How do you grip a surface where charged and greasy side chains sit side by side? The target here is a four helix bundle protein from Gemmatimonas, or possibly one domain of it. Its helices present arginine, lysine and acidic groups among nonpolar and aromatic ones, so a binder has to cover the greasy parts without leaving buried charges unpaired. All structures and outcomes below are computed, and none comes from a laboratory assay.

The target: MAHNPQKLEVVRRAFALAVTVHRLADEYTAAMARVSPGMRAQLLRAVDSMALNLTEGAGCESPTKTATFCTTAIGSCNEVELQLRLASALEVLPPTKDYITDEVIEVRRLIYGFRKYVLSHPPITPTPGPASQ

The starting design, an 85-residue minibinder: MTVAERLRKAYEFAKRVYERGDYTFENLVPIEADINDAFFHAVDVTPEEDLEELKAAFKEAKRLLAAGDFEGLLRALAELIERFE

Co-folded model of the target and the binder:
Amino acid sequence: MAHNPQKLEVVRRAFALAVTVHRLADEYTAAMARVSPGMRAQLLRAVDSMALNLTEGAGCESPTKTATFCTTAIGSCNEVELQLRLASALEVLPPTKDYITDEVIEVRRLIYGFRKYVLSHPPITPTPGPASQ
Amino acid sequence: MTVAERLRKAYEFAKRVYERGDYTFENLVPIEADINDAFFHAVDVTPEEDLEELKAAFKEAKRLLAAGDFEGLLRALAELIERFE
């Protein structure tokens, strides 16, 4: 059930960001491998973790569990940001790719906003749905 | 791929989504990803003094996508394509 416009936007943007980071890693595979054999895998693992945890949180019935998944996704954003800044500092990525890091920061802000929304809206006892699923 | 080619990819897919009215998550994500991709490559070929205006133009396209204003989105993408041809 997708009934929060904030939730729909944050999930969409997080998935689009994950696609962007995967495409970036593909484009710079040789440069990453030259500097650090594990760099590409670590970056992709972090951005996938961000998207997975956010999706898990968006699907939860419990606001407390949703908030926990959002917190984990925020940590993954921090790791993505660090790895992109490290890649830039090691000259794997040109400085013009700092705009991708800006998108990571913006997605993190959206996750914070979603987490805040969920924690400020107490749970309502769910009514069981018709026999679906 | 050139910036213009990346923008055309986004435009053509957005146009198909608009024509079908098929505004699903699975269709909207690739549009946003293609707009992002075009922007990140456009930065590589844009003089520094023009970067803030470039950022604003791409941000507007993403705003139109988020608002569901596909007529506006298609116009914005067409203008960007012309800029980078």

The binder meets the target mainly through its second helix. Each candidate makes one replacement in the working design, the best version so far, and is judged against it.

## Candidate 1: Asn36→Ser

What does a shorter polar side chain do at binder position 36? Asn36, in helix 2, only grazes the target's Ala16 and Thr20.

Result: The candidate is predicted to bind more weakly and is dropped. Serine brushes Thr20 alone. Elsewhere, the binder's Asp37 pairs with target Arg23, while salt bridges to target Arg13 and Glu103 disappear. The smaller residue may let the helix settle less favorably.

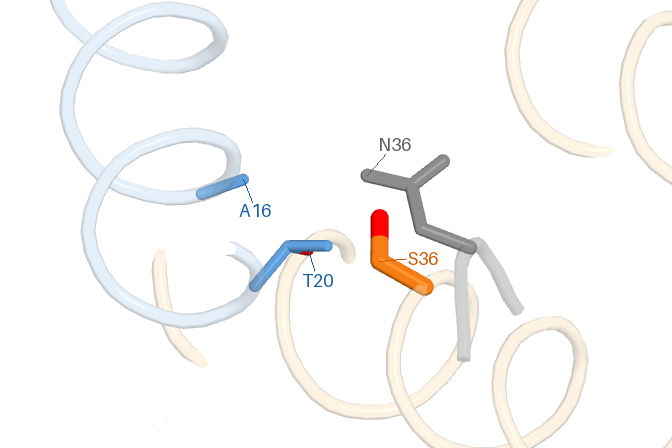
Asn36→Ser near Ala16 and Thr20, with the old side chain gray, the new one orange and target residues blue. Here and below, any dashes link polar atoms that lie close in one sampled model; the text goes by what most predictions agree on, which may be fewer bonds.

## Candidate 2: Val43→Ala

Does size matter at binder position 43? Val43, further along helix 2, rests against the target's Thr96 and Tyr99.

Result: Predicted binding is about the same, so valine stays. Alanine reaches both partners, which suggests that one methyl group is enough here.

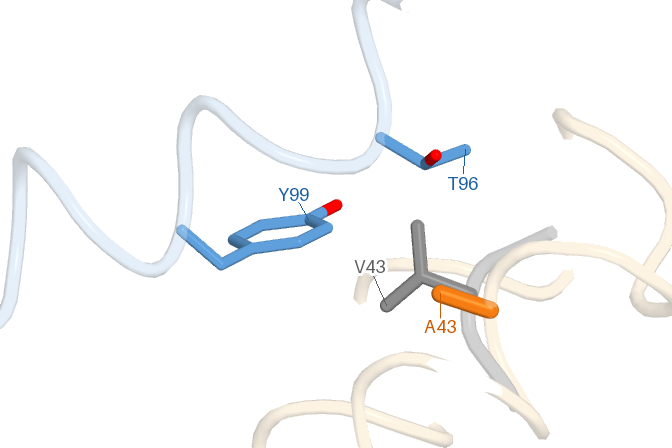
Val43→Ala beside the target's Thr96 and Tyr99.

## Candidate 3: Asp37→Trp

What happens when a small acid becomes a large aromatic? The binder's Asp37, midway along helix 2, makes only glancing contact with target Arg23.

Result: This version is predicted to bind more tightly and becomes the working design. Tryptophan lies against the target's Thr20, Arg23 and Leu24, and the binder's Lys55 now reaches target Tyr99. An indole ring suits both arginine's flat, charged tip and nonpolar carbon, so it probably covers surface that aspartate left open.

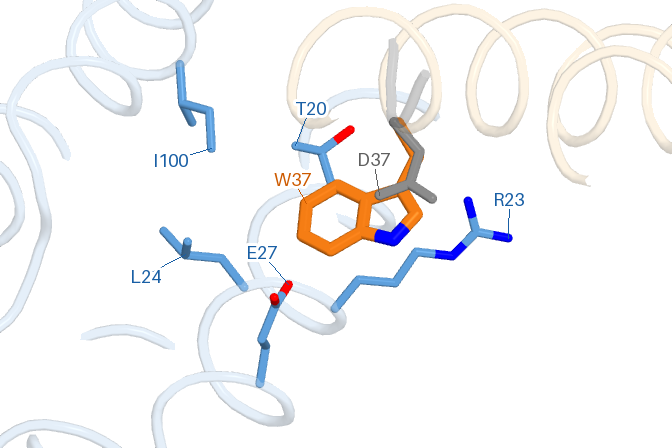
Asp37→Trp with the target's Thr20, Arg23, Leu24, Glu27 and Ile100.

## Candidate 4: Lys55→Ala

How much does the binder's Lys55 contribute? It extends from helix 3 to lean on target Tyr99.

Result: The model finds this candidate about as likely to bind, and lysine is kept. Alanine still touches Tyr99, as does the binder's Leu51 now. Lysine's length and charge appear dispensable.

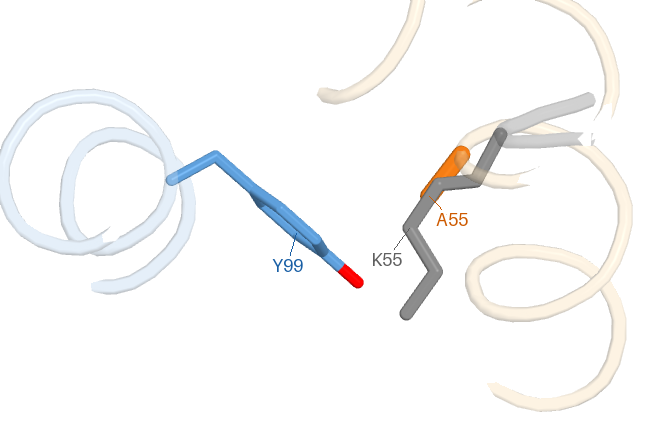
Lys55→Ala next to the target's Tyr99.

## Candidate 5: Lys55→Leu

What about a branched, greasy residue in the same place? Leucine replaces the binder lysine that lies against target Tyr99.

Result: Predicted binding hardly moves, and the working design stands. Leucine only skims the tyrosine. With three different side chains faring alike, position 55 looks peripheral.

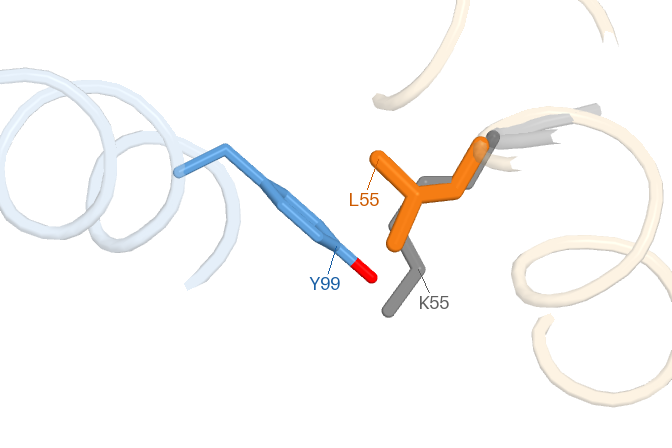
Lys55→Leu next to the target's Tyr99.

## Candidate 6: Glu32→Leu

How does a nonpolar residue fare among charges? The binder's Glu32, in helix 2, forms salt bridges with target Arg12 and Arg13 and touches Ala16, but it also sits near the like charge of target Glu103.

Result: The two versions are about equally likely to bind, by the model, so glutamate remains. Leucine fits against Arg13 and Ala16. Losing the salt bridges may be offset by relief from the repulsion.

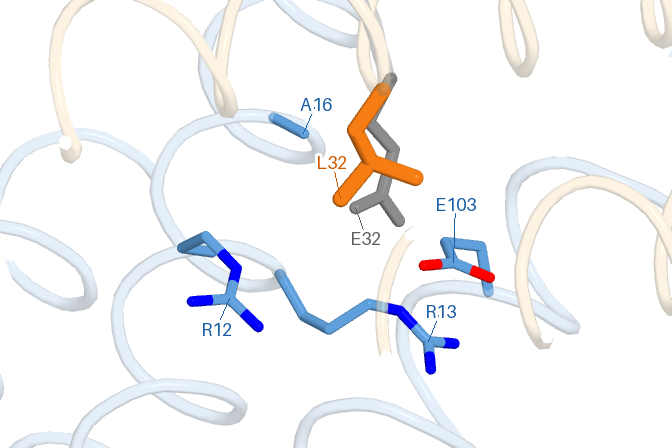
Glu32→Leu among the target's Arg12, Arg13, Ala16 and Glu103.

## Candidate 7: Lys9→Leu

Does a positive charge on helix 1 matter? The binder's Lys9 lies close to target Arg23, which is also positive.

Result: Predicted binding is essentially unchanged, and the replacement is set aside. Leucine makes no lasting contact with the target. The binder's Arg6 now approaches Arg23, so one repulsion may simply have replaced another.

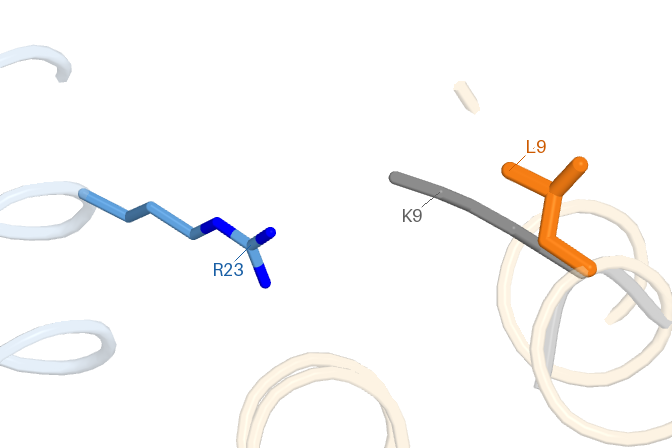
Lys9→Leu near the target's Arg23.

## Candidate 8: Glu32→His

What does a polar ring do at binder position 32? Glutamate there still pairs with target Arg12 and Arg13, touches Ala16 and has acidic Glu103 nearby.

Result: The candidate is more likely to bind, by the model, and takes over as the working design, with Trp37 retained. Histidine hydrogen-bonds to Arg12 and nestles against Arg13 and Ala16. The binder's Phe40 also shifts from target Thr20 and Tyr99 toward Leu24 and Lys97. Since leucine brought no gain, shedding the charge seems insufficient; histidine probably helps by doing so while keeping a polar link to arginine.

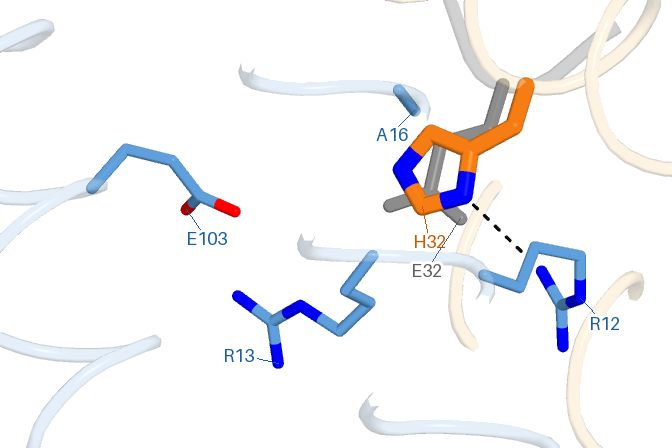
Glu32→His among the target's Arg12, Arg13, Ala16 and Glu103.

## Candidate 9: Asp34→Gln

Can a neutral amide stand in for an acid? The binder's Asp34, in helix 2, forms a salt bridge with target Arg23.

Result: Binding is predicted to be far weaker, and aspartate stays. Glutamine finds no stable partner, and the binder docks in a different pose. The salt bridge likely helps fix its position on the target.

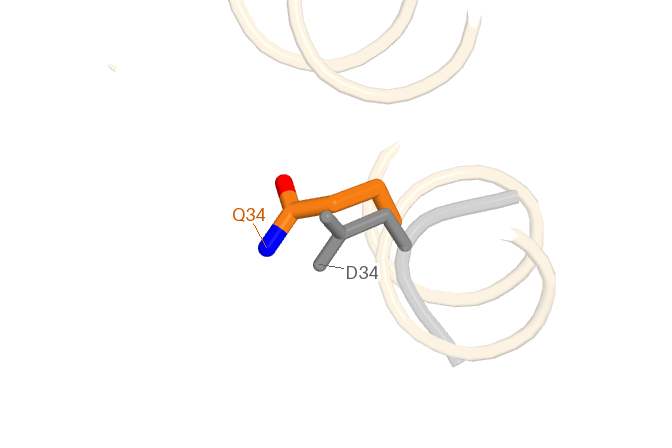
Asp34→Gln, with the old binder laid onto the new pose and no target residue close enough to draw.

## Candidate 10: Val43→Pro

How does proline fare at binder position 43? In the working design, Val43 touches the target's Lys97 and Tyr99.

Result: This candidate is much less likely to bind, by the model, and is discarded. Proline keeps only the Tyr99 contact. Alanine was tolerated earlier, so the backbone is a likelier cause than size: proline cannot donate a helical hydrogen bond and may distort this end of helix 2.

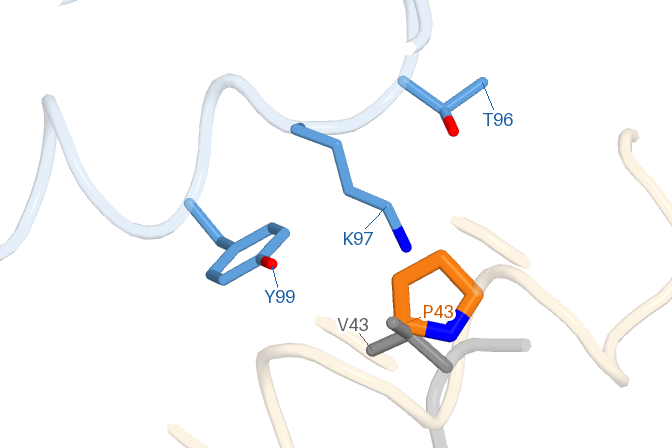
Val43→Pro with the target's Thr96, Lys97 and Tyr99.

## Candidate 11: Glu48→Lys

What does reversing a charge away from the interface do? The binder's Glu48, in helix 3, has no consistent contact with the target.

Result: The model predicts much weaker binding, so glutamate is retained. Lysine has no target partner either, yet His32 loses its hydrogen bond to target Arg12, and Phe40 slips from target Leu24 and Lys97 back toward Thr20 and Tyr99. The contacts do not explain how the replacement causes this.

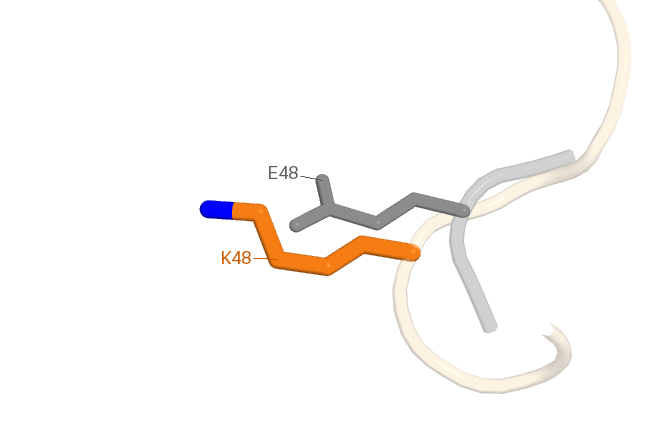
Glu48→Lys, with no target residue close enough to draw.

## Candidate 12: Asp44→Glu

Does an acid's length matter? The binder's Asp44, late in helix 2, forms a salt bridge with target Lys97.

Result: The candidate is predicted to bind far more weakly and goes no further. Glutamate keeps the bridge and touches target Thr96, but the binder's Phe40 loses its backbone hydrogen bond to Lys97 and its contact with Leu24. His32 also switches from target Arg12 to Arg13. The extra methylene may nudge the helix out of position.

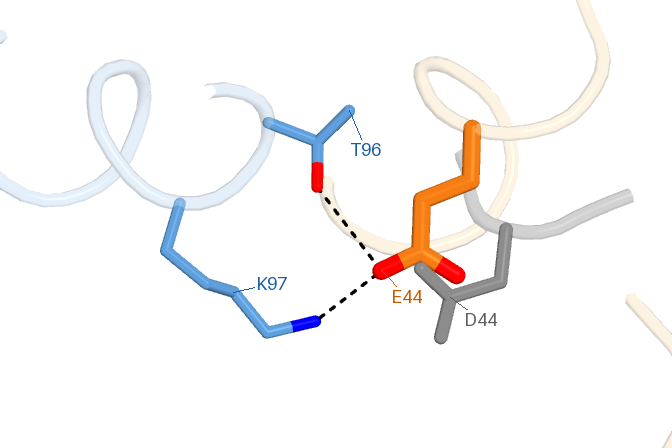
Asp44→Glu beside the target's Thr96 and Lys97.

## Candidate 13: Trp37→Gln

What does a flexible amide do in place of the indole? The binder's Trp37 now lies mainly against target Arg23.

Result: Binding becomes far less likely, by the model, and tryptophan stays. No reliable pose emerges, so new contacts cannot be read. Glutamine offers neither tryptophan's broad face nor the original aspartate's negative charge, which may leave it with little hold on arginine.

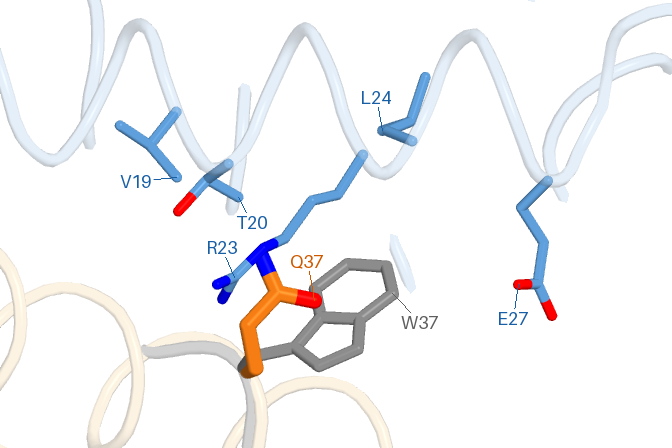
Trp37→Gln, with the variant laid onto the earlier design's pose near the target's Val19, Thr20, Arg23, Leu24 and Glu27.

## Candidate 14: Ala66→Ser

What does a hydroxyl do at the edge of the site? The binder's Ala66, in helix 3, just brushes the target's Glu9 and Arg12.

Result: Weaker binding is predicted, and the working design is unchanged. Serine hydrogen-bonds to Glu9, but an exposed bond competes with water and may earn little. Serine also favors helices less than alanine does, and the binder's Lys62 now sits near both target Glu103 and the like-charged Arg13.

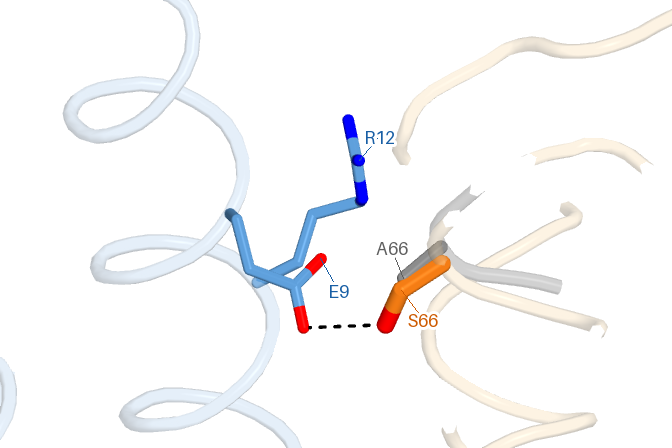
Ala66→Ser near the target's Glu9 and Arg12.

## Candidate 15: Leu28→Val

How does a shorter nonpolar residue sit at binder position 28? Leu28, early in helix 2, lies along target Arg12.

Result: By the model, this candidate is less likely to bind, so leucine remains. Valine still touches Arg12, but that arginine's hydrogen bond with the binder's His32 is gone. Leucine's reach may help hold the arginine in place.

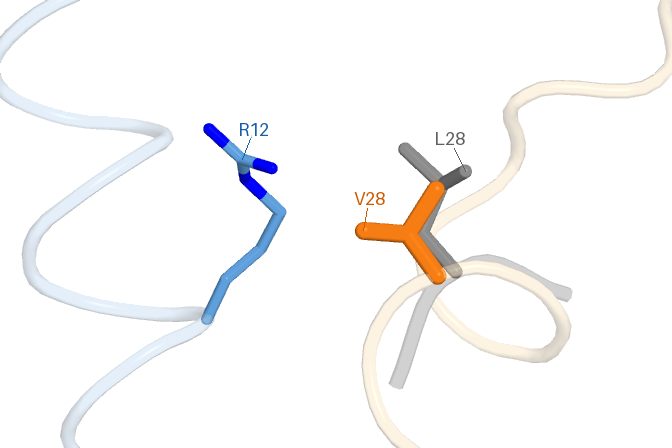
Leu28→Val beside the target's Arg12.

## Candidate 16: Phe40→Trp

What does a larger aromatic do at binder position 40? Phe40 sits among the target's Leu24, Glu27, Lys97 and Ile100, and makes a backbone hydrogen bond to Lys97.

Result: The candidate is far less likely to bind, by the model, and is not kept. The model cannot place the binder with confidence. The pocket probably fits a phenyl ring too closely to accept an indole.

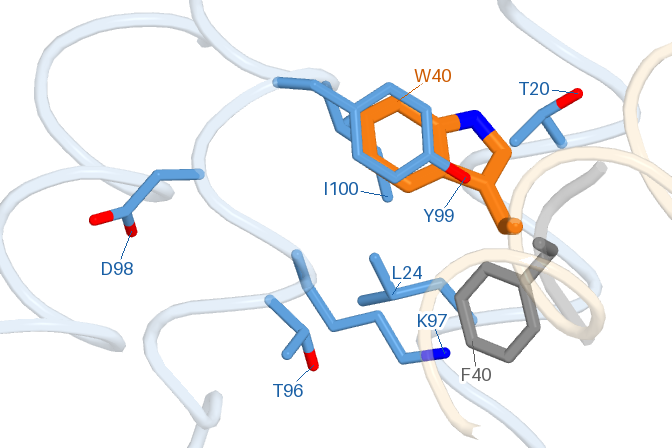
Phe40→Trp, with the variant laid onto the earlier design's pose near the target's Thr20, Leu24, Thr96, Lys97, Asp98, Tyr99 and Ile100.

## What this target wants

The best design overall is candidate 8, which carries Asp37→Trp + Glu32→His. It is predicted to bind far more tightly than the start, with a confidently modelled interface.

The final design: MTVAERLRKAYEFAKRVYERGDYTFENLVPIHADINWAFFHAVDVTPEEDLEELKAAFKEAKRLLAAGDFEGLLRALAELIERFE

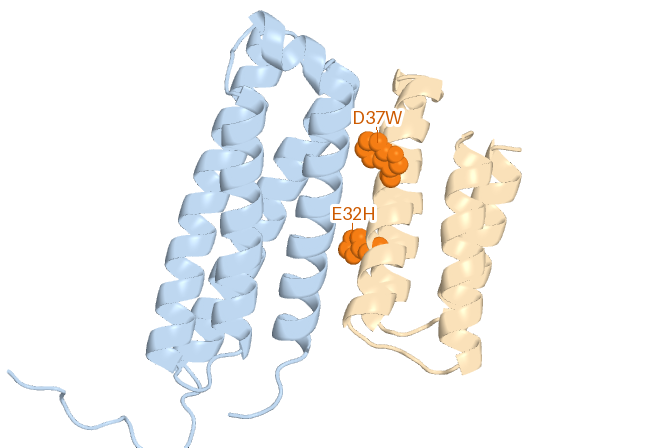
The whole final complex, with the target pale blue, the binder pale orange and the side chains that differ from the start as orange spheres.

The predictions favor an interface carried by the binder's second helix, with rings against the target's arginines. Histidine at binder position 32 suits Arg12 and Arg13, apparently helped by leucine at 28, and tryptophan at 37 suits Arg23. Phenylalanine at 40 fits the pocket by target Leu24 and Ile100. Short acids supply the salt bridges, from binder Asp34 to Arg23 and from binder Asp44 to Lys97. The binder's Phe25 and Val29 cover target Phe15, and its Phe39 meets Tyr99, though none of these was varied.

Binder positions 9 and 55 tolerate the replacements tried, and 43 accepts alanine. The predictions argue against glutamine at 34 or 37, a longer acid at 44, a larger ring at 40 and proline at 43, and less strongly against valine at 28 and serine at 36 or 66. They also favor keeping Glu48, even though it has no regular partner on the target.